Engineer: The target is a putative bacterial glyoxalase/bleomycin resistance protein: MSTSKLGEFCWNELATTNVIAAKEFYRHVLGWQYTEEAVGDMIYTLFRTSTGDKSIGGIWEIPIERHDKIPPHWMGYILVENIKDTLDKAIKHGATVKVAVTQFSDMGLFAVVVDPTGAHIAFWEAIK

The starting minibinder is: QSSESVEEEFEELAQLIQSVKEYFAGDDDDEEEYLELFKEMSEAASRLLERARKKGPSPKVIERIKALLKYIIQFYIAYFAPFPDSQ

Predicted starting complex, target first:
Amino acid sequence: MSTSKLGEFCWNELATTNVIAAKEFYRHVLGWQYTEEAVGDMIYTLFRTSTGDKSIGGIWEIPIERHDKIPPHWMGYILVENIKDTLDKAIKHGATVKVAVTQFSDMGLFAVVVDPTGAHIAFWEAIK
Amino acid sequence: QSSESVEEEFEELAQLIQSVKEYFAGDDDDEEEYLELFKEMSEAASRLLERARKKGPSPKVIERIKALLKYIIQFYIAYFAPFPDSQ
Repeated sequence: MSTSKLGEFCWNELATTNVIAAKEFYRHVLGWQYTEEAVGDMIYTLFRTSTGDKSIGGIWEIPIERHDKIPPHWMGYILVENIKDTLDKAIKHGATVKVAVTQFSDMGLFAVVVDPTGAHIAFWEAIK
Repeated sequence: QSSESVEEEFEELAQLIQSVKEYFAGDDDDEEEYLELFKEMSEAASRLLERARKKGPSPKVIERIKALLKYIIQFYIAYFAPFPDSQ
């Protein structure tokens, strides 16, 4: 997340009901390559482009109990300098906050909004 | 001994993540308990990062920590995320 410039997408996540099928789709269509990080029984799938040397996003499976409530979707993360200022501007311009500014460890702050057109997006502020 | 301390905290964080995964997969209507587990994971991640920074980074350990952090954030966002259960 820390290698992107301000205002760029710094991470991209696919939440899906079927990780195997999603991996096959993007492998065939885009030539994506994957690295899976297993910690205990948990698997997080990282993806990179066919020519890229770094992962640019992740894929995770929506728990089966939630498949009817959470449809497959993409979530982008945009790197910002000051997330509280960003949210103030977003609200002023018609966004609805879905996840308030939340600090995760000393790594950074994130929030999720719905823009005025109904699209979901996350903002990320890295710890300097 | 000190390298084992980092690995012990890594295993503690992995166990907390597993608990959240099991909670998220279950009945899980207790938002307050879910938020408490998320705070515990955040605190464990802070300790792990602090100790890893002091020891100089092992590239493999740092990459595992980064993957765990993305996983944790994913669960938190998915619980409160763009598609509430109002469907």

Analyst: Every structure and binding effect here is computed, not measured.

Engineer: What does K70->F do in the binder's third helix?

Analyst: It is expected to help. The lysine rests against the target's W11, while the phenylalanine also reaches M1, Y77 and W124. This aromatic patch probably suits a ring better than a charge. The mutant becomes the running best.

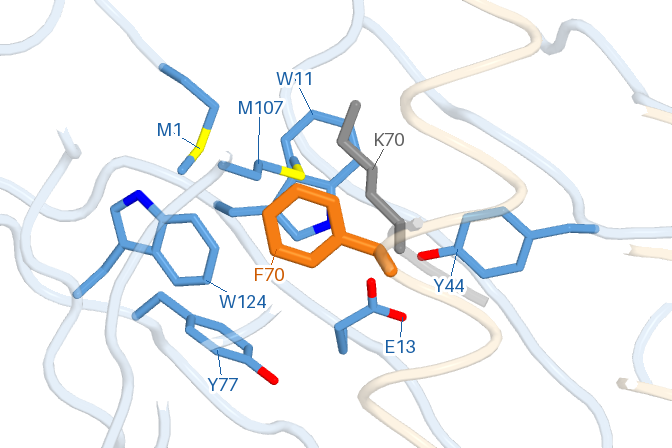
K70->F, with the old side chain gray, the new one orange and target residues blue, including M1, W11, Y77 and W124. Dashes in these pictures mark polar contacts in a single prediction; some don't hold up in repeat predictions, and the text doesn't count them.

Engineer: And E22->K, in the first helix?

Analyst: This mutant is predicted to bind better, so the swap stays. Neither residue keeps contact with the target. The backbone at binder F24 and G26 gains hydrogen bonds to target R66, so the benefit may be indirect.

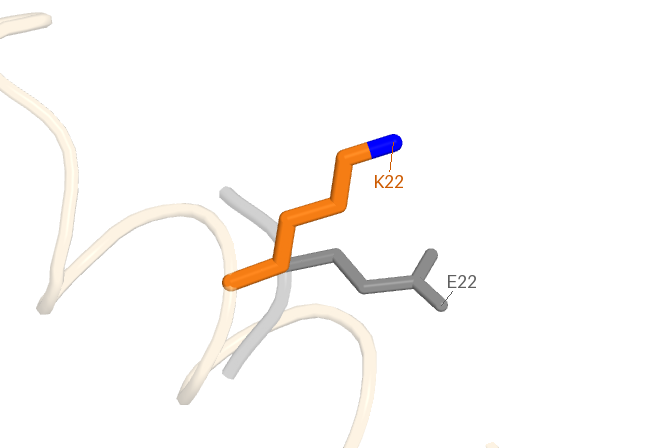
E22->K, with no target residue close enough to draw.

Engineer: What about I73->R, in the third helix?

Analyst: That is expected to hurt. Isoleucine nestles against the target's F104, F110 and W124. Arginine gains a salt bridge to E13 and a hydrogen bond to Y77, but leaves W124. Those bonds apparently don't repay putting a charge among aromatic rings.

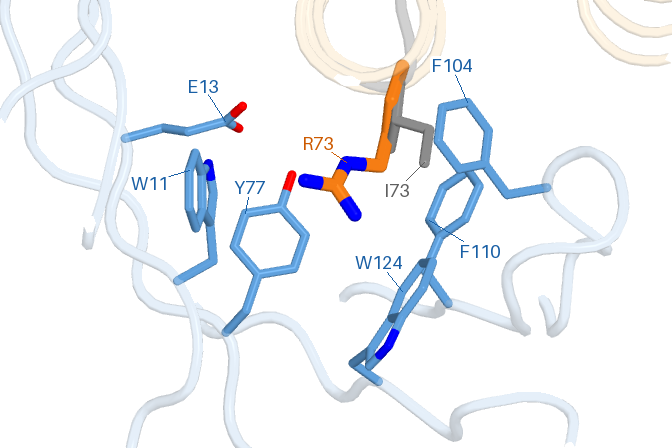
I73->R near target E13, Y77, F104, F110 and W124.

Engineer: How does Y76->R fare, along the same helix?

Analyst: Worse binding is predicted. Tyrosine covers the target's V99, T102 and F110, and arginine loses T102. A broad ring likely fits this mostly nonpolar surface better than a flexible, charged chain.

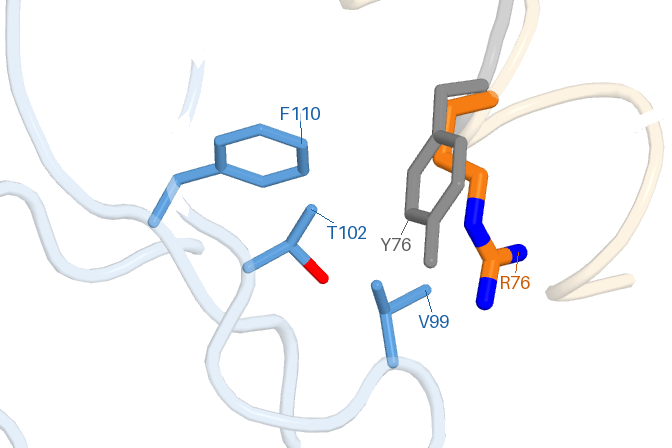
Y76->R beside target V99, T102 and F110.

Engineer: And A67->V, also in that helix?

Analyst: No real change is expected. Both residues touch the target's Y44 and L46, so the extra bulk seems tolerated without adding anything. The running best keeps alanine.

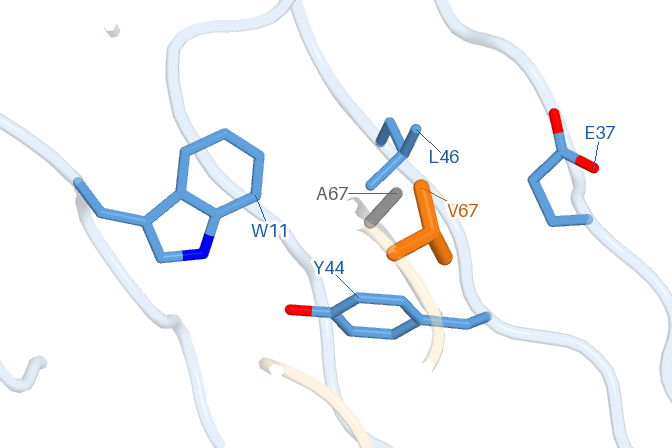
A67->V beside target Y44 and L46.

Engineer: What happens with Y76->S?

Analyst: It is predicted to bind far worse. No reliable bound arrangement emerges, so I can't describe serine's contacts. As with arginine, losing the ring that lies across target V99, T102 and F110 is the plausible cost.

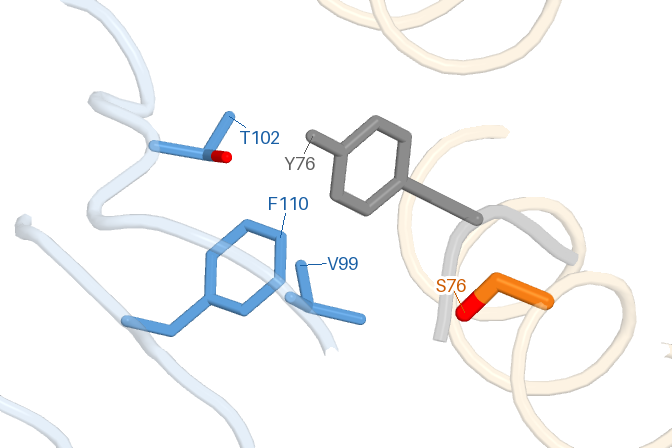
Y76->S with target V99, T102 and F110.

Engineer: What about R64->Y, early in the third helix?

Analyst: I expect it to hurt badly. Arginine forms a salt bridge with the target's E37 and a hydrogen bond to the backbone of A38. The mutant's placement is uncertain, but tyrosine cannot supply that charge pairing, which may explain the drop.

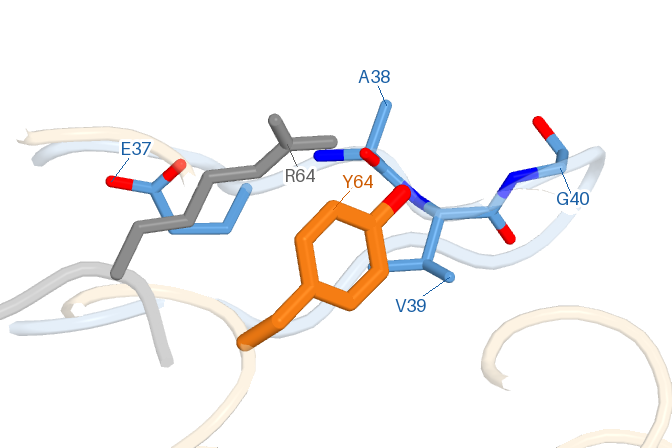
R64->Y laid onto the earlier design's pose, near target E37 and A38.

Engineer: And I73->V?

Analyst: Predicted binding is about the same. Valine keeps the target's F104 and F110 and trades W124 for Y77. A smaller branched, nonpolar residue appears adequate here, though the running best retains isoleucine.

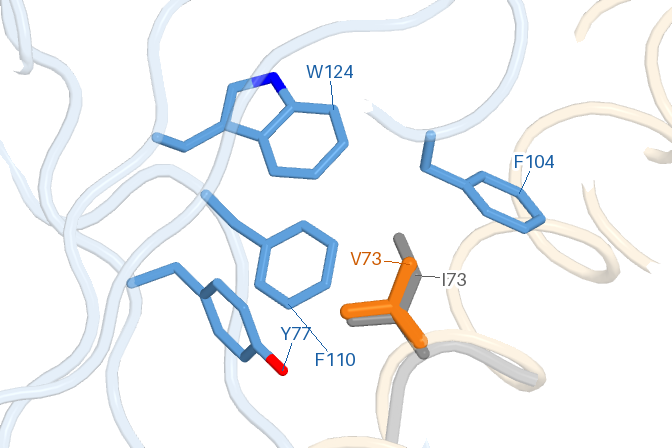
I73->V among target Y77, F104, F110 and W124.

Engineer: What does Q18->N do in the first helix?

Analyst: It is expected to make little difference. Glutamine leans on the target's M42, while the shorter asparagine only grazes D41 and M42. That packing seems to contribute little, and glutamine stays.

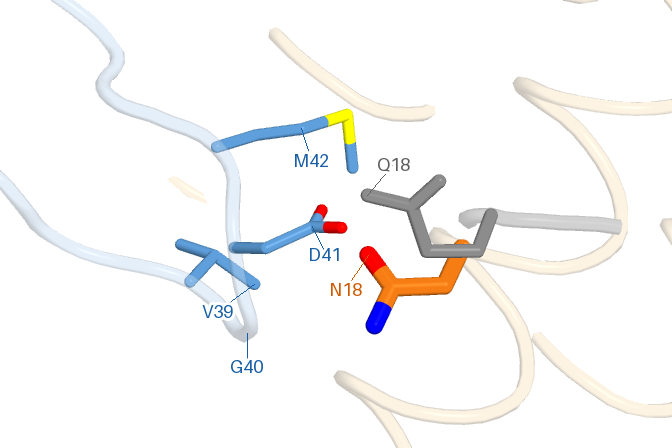
Q18->N near target D41 and M42.

Engineer: And L49->Y, in the second helix?

Analyst: Better binding is predicted, making this the running best. Leucine only brushes the target's S105, D106 and M107, whereas tyrosine settles against M107. Binder S46 gains a hydrogen bond to the target's D106 backbone, although binder R53 loses its salt bridge to D106 and the backbone bonds to target R66 go. The ring's fit against methionine may outweigh those losses.

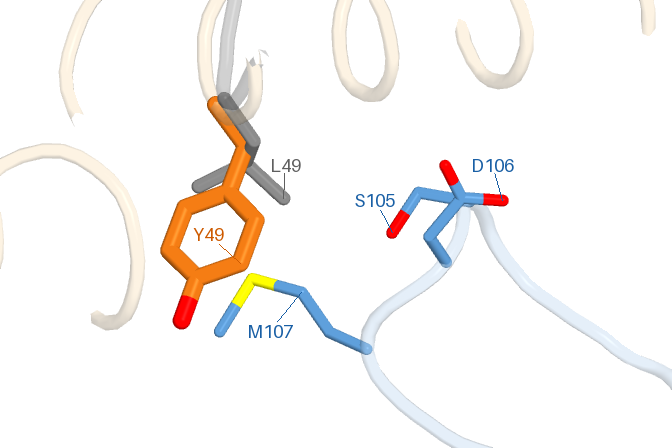
L49->Y beside target S105, D106 and M107.

Engineer: What about P84->F, in the binder's tail?

Analyst: The swap is expected to help and is carried forward. Neither residue holds a steady target contact. Elsewhere, binder I17 meets target V39, while binder Q18 and K21 gain a hydrogen bond and a salt bridge, respectively, with target D41. How the tail would cause that is unclear.

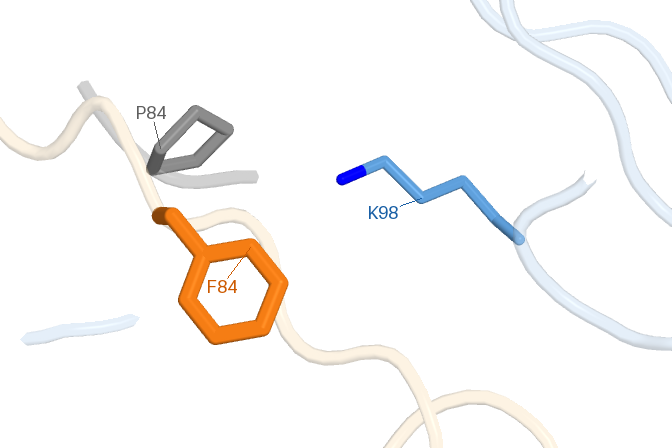
P84->F with target K98.

Engineer: How does I73->R fare on this running best?

Analyst: Here it is predicted to bind far worse. Isoleucine now sits against the target's Y77, F110 and W124, and the arginine mutant has no dependable placement. Again, this pocket appears to favor a nonpolar side chain.

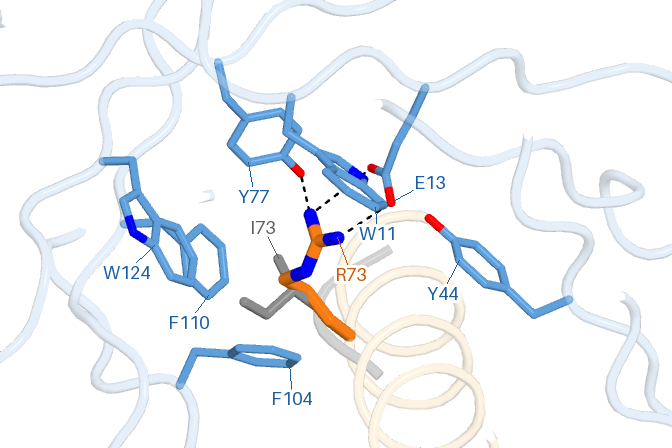
I73->R near target Y77, F110 and W124.

Engineer: And Y79->F, in the third helix?

Analyst: That is expected to hurt greatly, though neither ring steadily touches the target. The binder's first helix loses its links from I17 to target V39 and from Q18 and K21 to target D41. The local contacts don't explain why a hydroxyl matters so much.

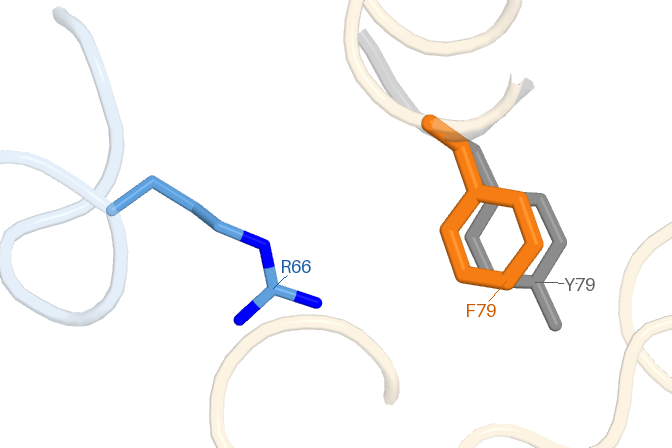
Y79->F with target R66.

Engineer: What about its neighbor, A78->Y?

Analyst: The prediction is much worse binding. Alanine tucks against the target's W60. Tyrosine also reaches A15, P63, I70 and H73, hydrogen bonding to the last. But binder F24 loses target P63, and binder I17 and Q18 lose target V39 and D41. The ring may wedge the first helix out of place.

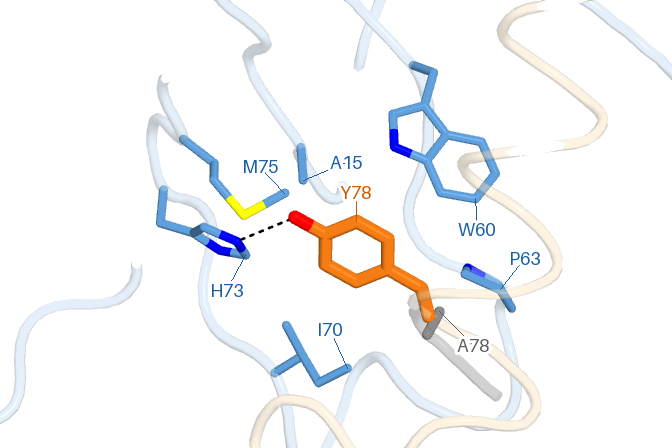
A78->Y among target A15, W60, P63, I70 and H73.

Engineer: And A25->L, in the loop after the first helix?

Analyst: It is expected to hurt severely. Alanine just skims the target's E65, while leucine presses against P63 and E65. Binder Q18 loses its bond to the target's D41 backbone, and binder F38 leaves target T102. A greasy group beside glutamate may be unfavorable, or its bulk may shift the binder.

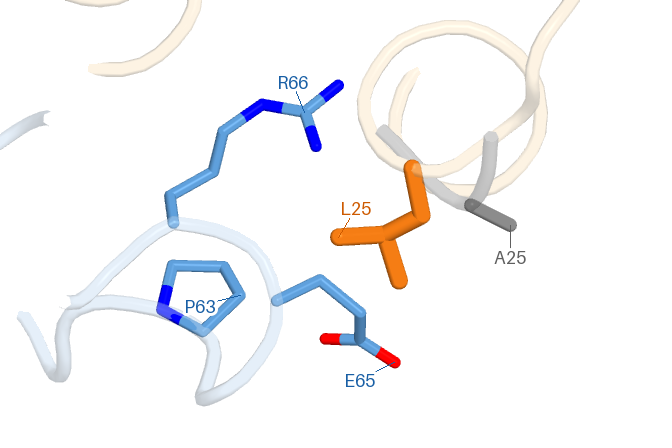
A25->L near target P63, E65 and R66.

Engineer: What does S42->H do in the second helix?

Analyst: This mutant is predicted to bind far worse. Both residues touch the target's F104 and hydrogen bond to the S105 backbone. However, the binder's first helix loses links to target V39 and D41. Perhaps histidine's size alters how the binder sits, though its own contacts show no problem.

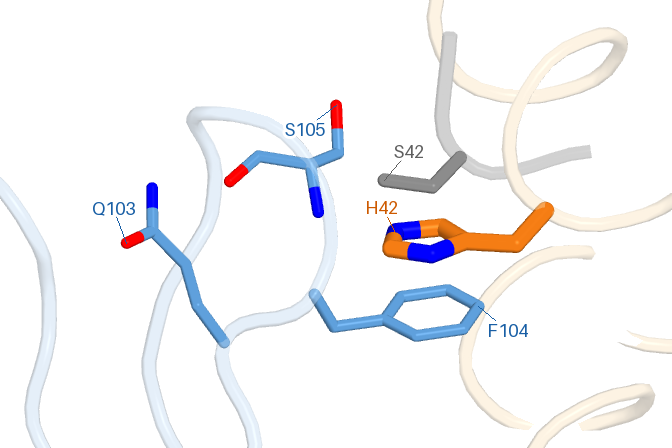
S42->H beside target Q103, F104 and S105.

Engineer: And F84->A, back in the tail?

Analyst: It is expected to hurt. Alanine touches the target's P71, where phenylalanine has no steady partner, but binder Q18 and K21 lose their bonds to target D41. Phenylalanine is favored over both proline and alanine, possibly through an effect on the binder's shape.

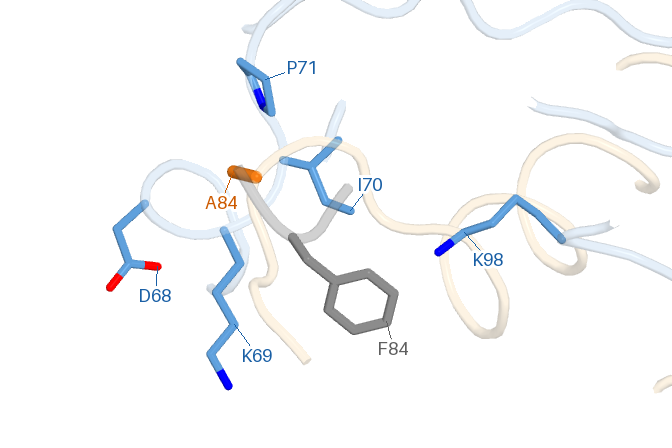
F84->A near target K69, I70, P71 and K98.

Engineer: What about Y71->V, in the third helix?

Analyst: Far worse binding is predicted. Tyrosine spans the target's V39, Y44 and W60, while valine reaches only Y44. Binder S42 also loses its bond to the target's S105 backbone. Valine is probably too short to fill this space.

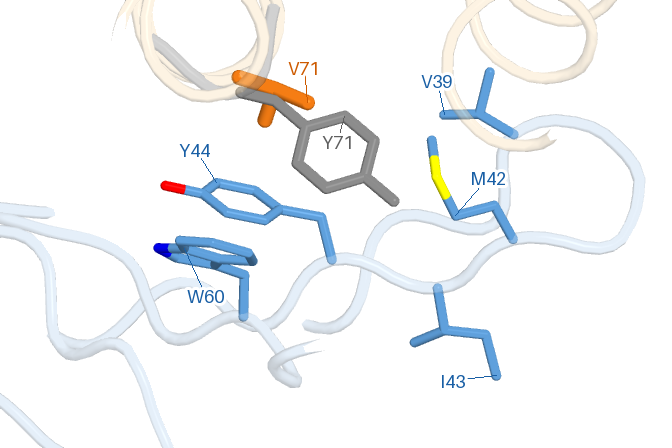
Y71->V among target V39, Y44 and W60.

Engineer: Which design comes out best overall?

Analyst: The one carrying K70->F, E22->K, L49->Y and P84->F. It is predicted to bind far better than the start, with a confidently modelled interface: QSSESVEEEFEELAQLIQSVKKYFAGDDDDEEEYLELFKEMSEAASRLYERARKKGPSPKVIERIKALLFYIIQFYIAYFAPFFDSQ

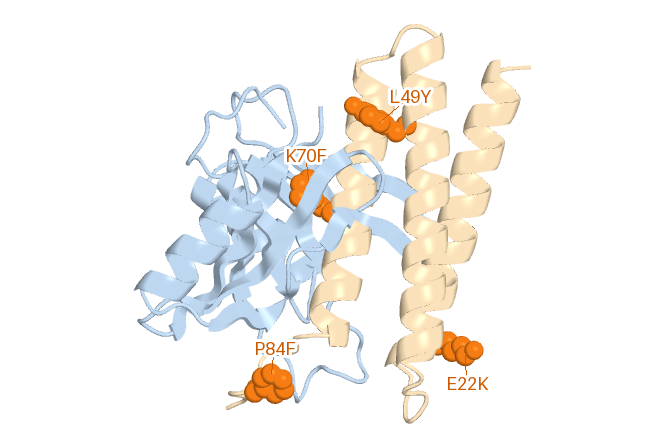
The final complex, with the target pale blue, the binder pale orange and side chains that differ from the start as orange spheres.

Engineer: So what does this target want from a binder?

Analyst: The predictions favor a largely nonpolar third helix laid across the target's strands. It needs aromatic rings at binder position 70, against target W11, Y77 and W124; at 71, against V39, Y44 and W60; and at 76, against V99, T102 and F110. Binder position 73 suits isoleucine or valine. Around that core, the predictions favor binder R64 paired with target E37, and binder Y49 against target M107. They also prefer binder K22, Y79 and F84, for reasons direct contacts don't reveal.

They disfavor arginine at binder positions 73 and 76, small residues at 71 and 76, and bulky replacements for binder A25, S42 and A78. Touching more of the target is not enough, since a larger side chain can gain neighbors while the rest of the interface loses its hold.